Nanobody variants against a Bacillota nuclease domain protein

The target is a Phage-Barnase-EndoU-ColicinE5/D-RelE like nuclease 3 domain-containing protein from Bacillota, and the sequence used here may be just one domain of it. The binder is a nanobody (VHH) of 123 residues. All structures and binding effects described here are computed predictions, not laboratory measurements.

Target sequence: MQIVGSLSENIINLFNLSYEKDSKILLTKDRKKHMLKHKNEFSDFEKTYSRIDEIIQNPDFVGMHPSGESIEFIKRLDETVLVAVRLNKNLNVKTMYVISETKLNNYVKSGRTKKIVL

Starting nanobody sequence: QWQLVESGGGLVQAGGSLRLSCTASGFTFRIDAMGWYRQTAGNEREWVAFIDDSGDTEYADSVKGRFTISRDNAKNTVYLQMNSLKPEDTAVYYCAAIQYEGTVGRYPMTKYWGQGTPVTVSS

The predicted pose of the binder on its target:
């Protein structure tokens, strides 16, 4: 089990979440197996996987899945990468995959996803 | 005043098909996505599928490959085609309309619910 980031006050306020400031976001080894279903979407899966903490701590965009069950950290790297984190009591990473720029633009247009401006 | 009216529920044998409909009317504000949830007694509503304004669709893992969401903009109607039905698909199915920014900006999204249409899948 690895801590890959924390839920910042900005994100909590932006999405009106019911978590305490600096609640830890966790990544378990079993989730890597799950993410390998998406391996062929990446030019270098292992490189991107090693940067999950960077994606969570310094995202370019943050969104909420329409179900309300997960928050989505998005960063433009070699590909545009989405890391989904479950909004349960443990705040654990659910999955990681690549999204197209067209899909990202649609998410921003609809309000699902917000650009992070510091 | 807005309305979401579901129809098409009923009793069907396992392996069968149903088509649910949801007609939206009276919305004075933008709807960013529409979709379906389902609920069994004593449980929270479970997300099933969404379709957004750009036509992008998403499905819960439990229904991928069996269910298809679509829309007819001329009728202001969203459909859920349910194939290869299983007894575990038995639930009340709710249409939902999603507005991400809400009325006052206090919420990341607001969900608007229909009254539900019951589906029973017998073994």

Residues are numbered sequentially along each chain, not by an antibody scheme. The site centres on the target's Met64, in a strand, and the loop from His65 to Glu69 that follows it. It also includes a helix bearing Lys103, Asn106, Tyr107, Lys109 and Ser110, the nearby Arg112 and Lys114, and a helical patch at Leu14 and Phe15.

In the starting design, the binder's framework Trp47 and CDR2 Phe50 lie against the central loop, other CDR2 residues reach the Asn106 helix, and CDR3 covers target Phe15, Met64 and Pro66. Each variant is made from and compared with the reference, meaning the best design so far, which at first is the starting design.

Gly105Val changes a CDR3 glycine that has no lasting contact with the target. The variant comes out behind in the prediction and is set aside. The valine finds no stable partner either, so the contacts do not explain the loss.

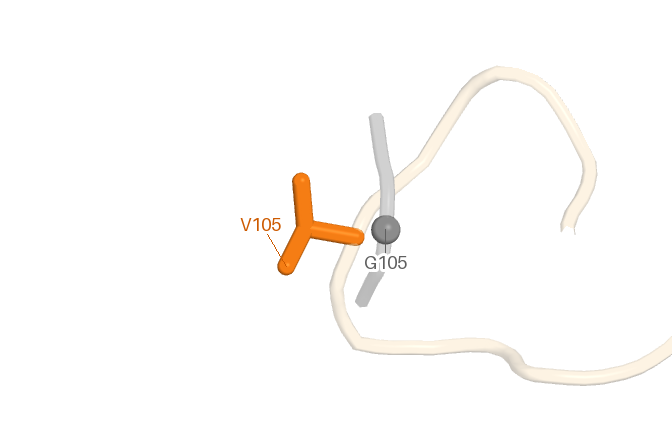
Gly105Val, with the old residue in gray and the new one in orange; target residues, blue in the close-ups, are too distant to be drawn here. Only one of the repeated predictions is pictured each time, with dashes for its possible hydrogen bonds; some don't hold up in repeat predictions, and the text doesn't count them.

Arg30Trp replaces a CDR1 arginine that grazes target Ser110. The edit is predicted to weaken binding, and Arg30 stays. The variant cannot be placed on the target with confidence, so any explanation, such as a poor fit for the bulky indole, is conjecture.

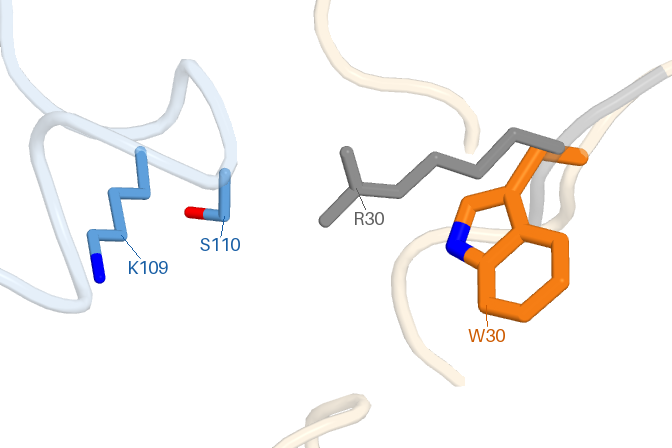
Arg30Trp beside target Lys109 and Ser110.

Ser54Phe and Glu58Met in CDR2 come together with Gly105Val in CDR3. Ser54 hydrogen bonds to target Asn106, while Glu58 hydrogen bonds to target His65 and Tyr107 and forms a salt bridge with Arg112. Gly105 has no regular partner. The modelled interface improves, and the variant becomes the reference with all three edits.

Phe54 now rests against target Asn106 and Lys109, Met58 lies on His65 and Pro66, and Val105 remains free. The binder's unedited Asp56 gains a salt bridge with target Lys103 and a hydrogen bond to target Tyr107. An aromatic ring covering the helix is a plausible source of the gain, but this variant cannot assign credit to any single edit.

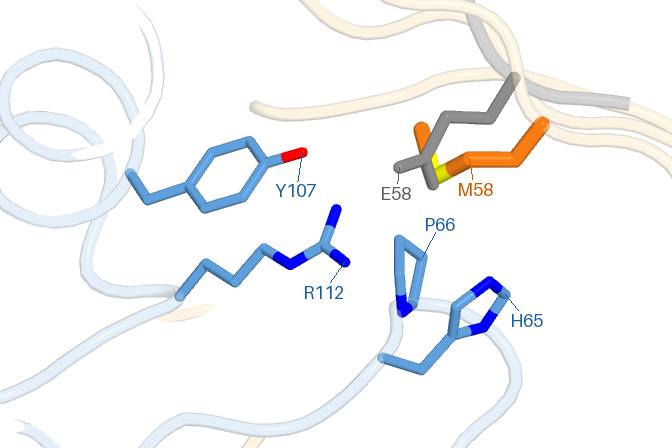
Glu58Met with target His65, Pro66, Tyr107 and Arg112.

Phe50Tyr adds a hydroxyl to a CDR2 ring that sits against target Pro66 and Ser67 in the reference. It is expected to reduce affinity sharply and is not kept. The tyrosine retains Pro66 but loses Ser67. Binder Lys111 also loses its hydrogen bond to the Ser67 backbone, although binder Tyr37 gains one to the Pro66 backbone. The hydroxyl probably fits poorly here and shifts how the loop sits.

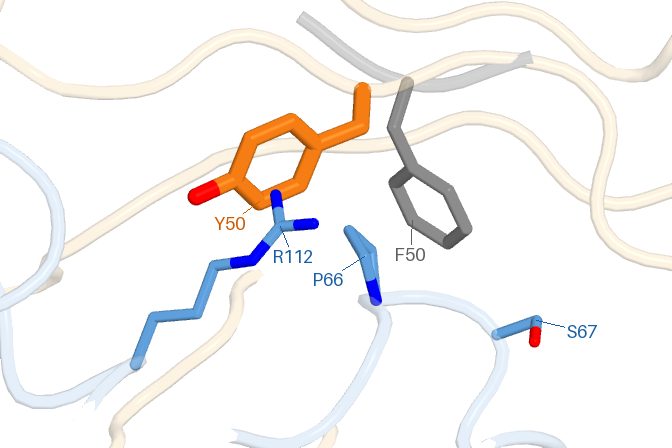
Phe50Tyr with target Pro66, Ser67 and Arg112.

Asp32Glu lengthens an acidic CDR1 side chain that only just reaches target Ser110. The edit is predicted to destabilize the complex, so Asp32 remains. The glutamate makes fuller contact with Ser110, which does not account for the result. Ordering a longer charged side chain may cost more than that contact returns.

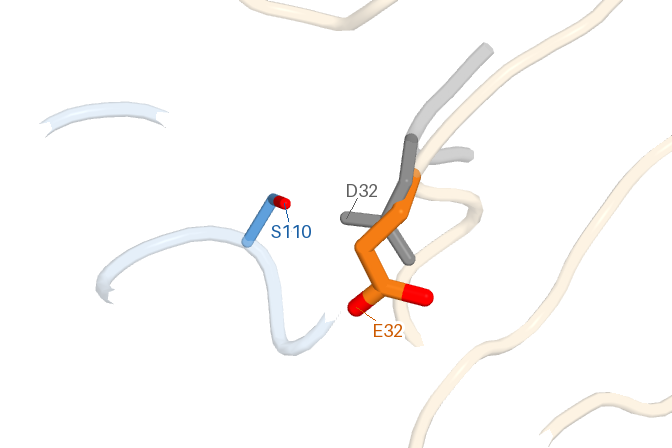
Asp32Glu next to target Ser110.

The next variant combines Phe54Tyr in CDR2 with Ile98Met and Pro108Leu in CDR3. Phe54 lies on target Asn106 and Lys109, Ile98 brushes Pro66, and Pro108 rests on Phe15. The combination comes out behind in the prediction, leaving the reference unchanged. Tyr54 keeps only Asn106, and neither Met98 nor Leu108 holds a contact. Binder Tyr107 gains target Leu14 and Met64, while binder Phe50 and Lys111 both let go of Ser67. The losses at the helix and loop may outweigh that gain, but the edits cannot be judged separately here.

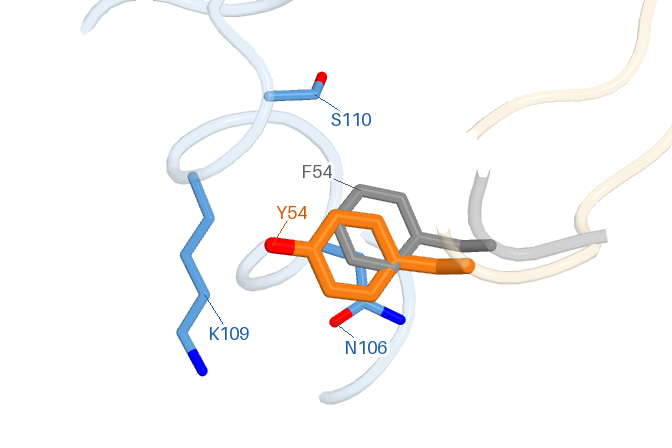
Phe54Tyr with target Asn106, Lys109 and Ser110.

Arg30Lys, Phe54Val and Tyr107Lys alter one residue in each CDR. Arg30 hydrogen bonds to the backbone of target Ser110 in this reference, Phe54 covers Asn106 and Lys109, and binder Tyr107 lightly touches target Asn16. Together they are predicted to weaken binding, and none is carried forward. Lys30 loses the hydrogen bond, Val54 reaches only Asn106, and Lys107 stays at the fringe of Asn16. Reduced contact with the helix is a likely cause, though each edit's share is unknown.

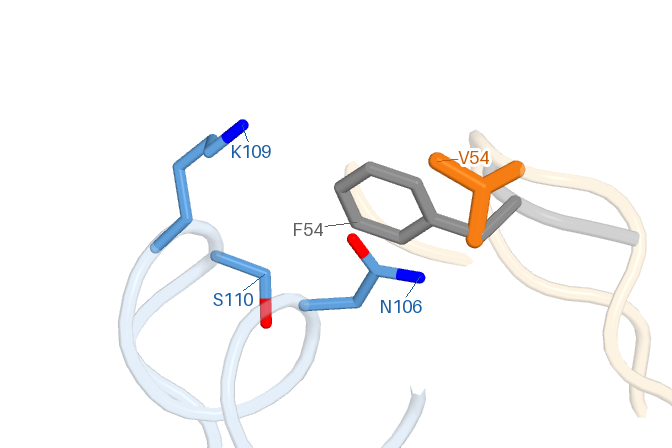
Phe54Val with target Asn106, Lys109 and Ser110.

Phe54Asp puts a short, charged side chain in place of the ring on target Asn106 and Lys109. The modelled interface deteriorates greatly, and Phe54 stays. No reliable bound arrangement emerges, so the new contacts are unknown. The nearby lysine might seem to invite an acid, but any attraction apparently fails to replace the ring's broad nonpolar surface.

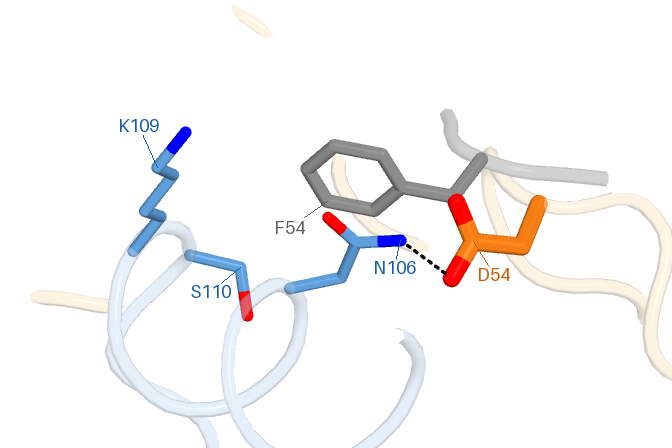
Phe54Asp with target Asn106, Lys109 and Ser110.

Phe54Gln exchanges the same ring, with the same two partners, for a neutral amide. This variant falls far behind in the prediction and is dropped. Glutamine touches target Asn106 but not Lys109, as tyrosine and valine did. The pattern suggests that the position needs a nonpolar group spanning both residues, perhaps lying along the hydrocarbon part of the lysine.

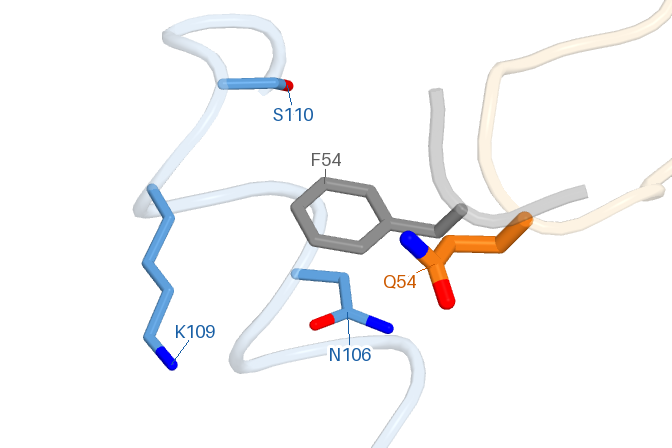
Phe54Gln with target Asn106, Lys109 and Ser110.

Met109Gln changes a CDR3 methionine that nestles against target Met64, Pro66 and Gly68. It is expected to reduce affinity, and the methionine is retained. Glutamine keeps Met64 and Pro66, loses Gly68, and hydrogen bonds to the backbone of Met64 and His65, while binder Lys111 settles against target Ser67. The new hydrogen bonds probably do not repay the cost of taking an amide out of water and into a largely nonpolar spot.

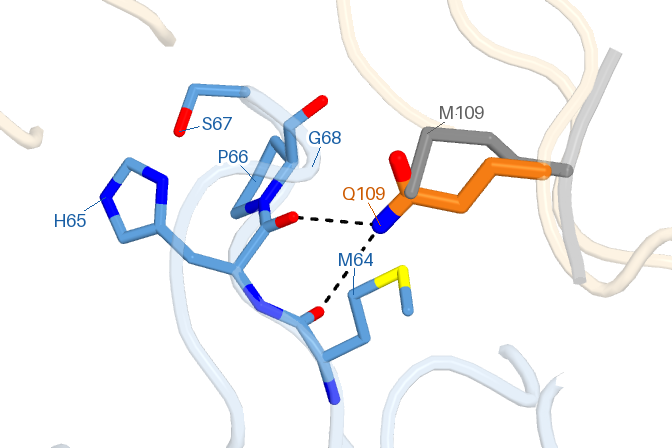
Met109Gln along target Met64, His65, Pro66, Ser67 and Gly68.

Asp53Arg and Phe54Asp in CDR2 are joined by Ile98Pro in CDR3. Asp53 has no persistent contact, Phe54 lies on target Asn106 and Lys109, and Ile98 skims Pro66. The set is predicted to destabilize the complex severely and is discarded. Its placement on the target is too uncertain for contacts to be read. Phe54Asp could be sufficient cause, given its effect alone, so little can be concluded about the other two edits.

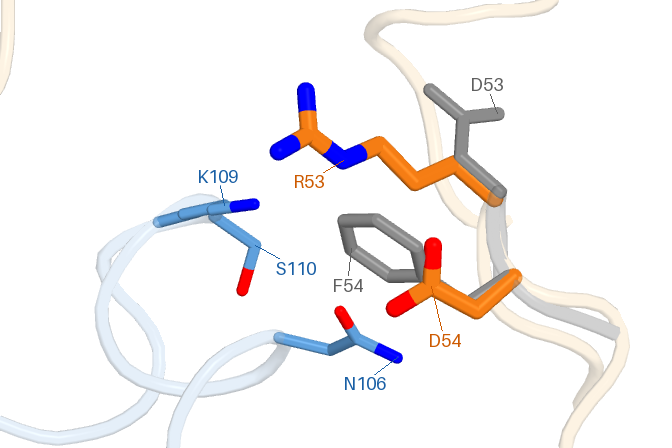
Phe54Asp and Asp53Arg, with the variant laid onto the earlier design's pose, near target Asn106, Lys109 and Ser110.

Pro108Leu, this time alone, replaces the CDR3 proline that rests on target Phe15. The edit is predicted to strengthen binding, and the variant becomes the reference. The leucine has no lasting target contact, but its neighbour, binder Tyr107, now lies against target Leu14 and Gly63 and hydrogen bonds to the Met64 backbone. Removing the proline's backbone constraint probably lets CDR3 seat that tyrosine. The result also suggests that Phe54Tyr, Ile98Met or both held back the earlier combination containing this edit.

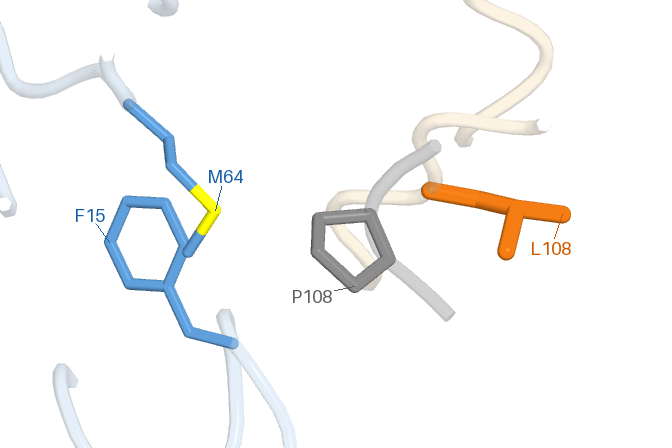
Pro108Leu with target Phe15 and Met64.

Asp52Leu makes a CDR2 position hydrophobic where the aspartate has only a glancing contact with target Tyr107. The modelled interface deteriorates markedly, so Asp52 stays. Leucine does lean on that tyrosine, and binder Phe54, Met58 and Tyr100 pick up contacts too. However, binder Ile98 and Lys111 both lose their hold on target Pro66. The leucine may pull the binder out of register with the loop, or the aspartate may help to shape CDR2.

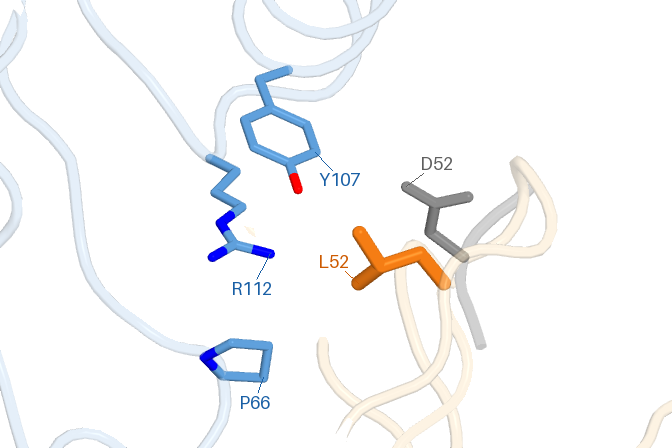
Asp52Leu with target Pro66, Tyr107 and Arg112.

Asp56Gln removes the charge from a CDR2 residue that forms a salt bridge with target Lys103 and a hydrogen bond with target Tyr107. It is expected to reduce affinity and is not adopted. Glutamine still touches Lys103 but makes neither polar interaction, and binder Lys111 loses its hydrogen bond to the Pro66 backbone. A short carboxylate appears better matched to this part of the helix.

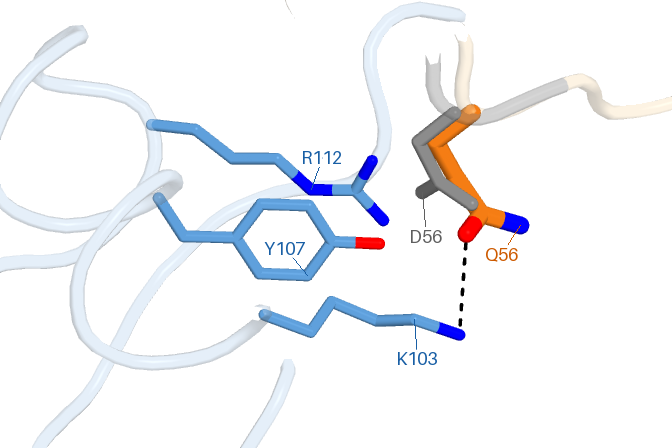
Asp56Gln with target Lys103, Tyr107 and Arg112.

Thr103Asp changes a CDR3 residue whose backbone hydrogen bonds to target Lys114. The variant comes out behind in the prediction, and the threonine is kept. Aspartate forms no stable contact, even with that lysine. Binder Trp47 loses a hydrogen bond to target Glu69, and binder Ile98 and Lys111 lose Pro66, although Met58 gains His65. Such scattered changes suggest a shift in CDR3 that affects how the whole binder sits.

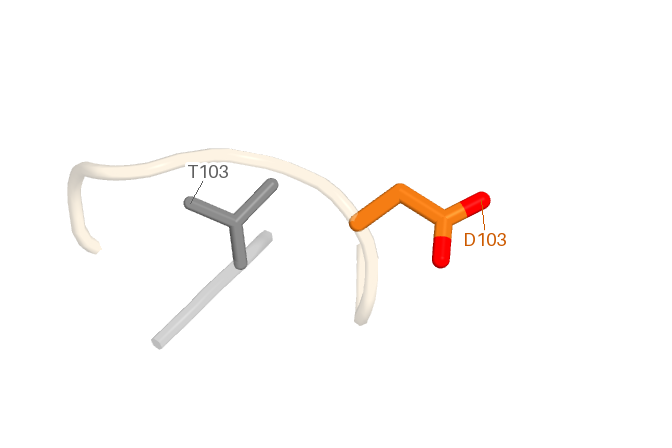
Thr103Asp, with the old binder laid onto the new pose and no target residue near enough to be drawn.

Met58Glu returns a CDR2 position to its starting residue, replacing a methionine that now contacts only target Pro66. The edit is expected to enhance affinity and is carried forward. Glutamate hydrogen bonds to target His65 and forms a salt bridge with Arg112, which seem to outweigh the nearby like charge of target Glu72. Binder Tyr37 gains a hydrogen bond to the Pro66 backbone, and Asp56 trades its Lys103 salt bridge for a hydrogen bond and close contact with target Asn106. Binder Trp47 loses its bond to Glu69, and Phe50 its contact with Ser67. The earlier triple variant may therefore have gained despite Glu58Met.

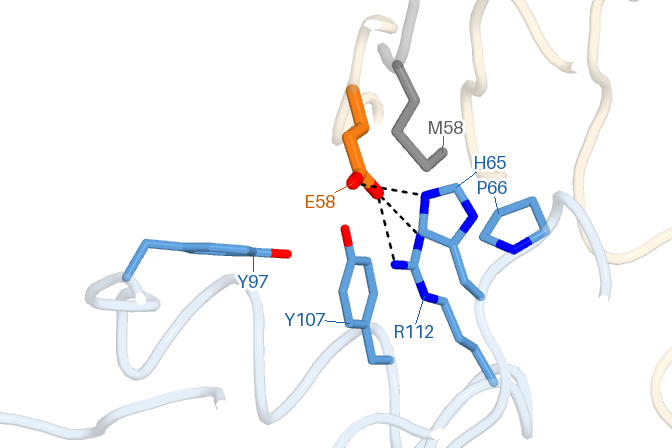
Met58Glu with target His65, Pro66, Tyr97, Tyr107 and Arg112.

This last variant is the best overall. It differs from the start by Ser54Phe, Gly105Val and Pro108Leu, comes out far ahead of it in the prediction, and has a confidently modelled interface.

Final nanobody sequence: QWQLVESGGGLVQAGGSLRLSCTASGFTFRIDAMGWYRQTAGNEREWVAFIDDFGDTEYADSVKGRFTISRDNAKNTVYLQMNSLKPEDTAVYYCAAIQYEGTVVRYLMTKYWGQGTPVTVSS

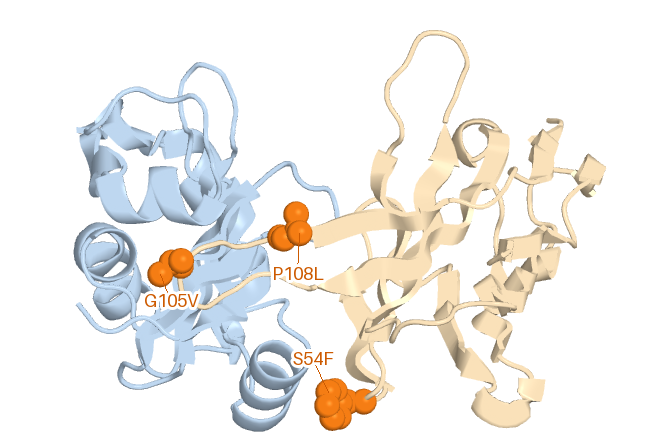
The whole final complex, with the target in pale blue, the binder in pale orange and the side chains that differ from the start as orange spheres.

The predictions favor a binder that covers target Met64 and Pro66 with nonpolar side chains and surrounds them with specific polar partners. Phe50 and Met109 provide the cover, Trp47 lies on target His65 and Ser67, and Tyr37 and Lys111 hydrogen bond to the Pro66 backbone. Position 58 does better with a glutamate, pairing with target His65 and Arg112, than with a methionine. Against the target helix, the favored residues are an aspartate at 56 and a phenylalanine at 54 that spans Asn106 and Lys109, although Ser54Phe is never tested alone.

In CDR3, the predictions favor leucine over proline at 108, apparently so that binder Tyr107 can settle among target Leu14, Phe15, Gly63, Met64, Arg112 and Lys114. Binder Tyr100 covers target Ser110 to Arg112, and the backbone of Thr103 holds Lys114. Val105 is carried along without evidence of benefit, since on its own it comes out behind.

The predictions weigh most heavily against aspartate or glutamine at binder position 54, a hydroxyl on the ring at 50, and leucine in place of Asp52. They also disfavor tryptophan at 30, glutamate at 32, aspartate at 103, and glutamine at 56 or 109. Added contacts alone are a poor guide on this target, because several variants gain them yet fall behind in the prediction while loosening their hold on the loop around Pro66.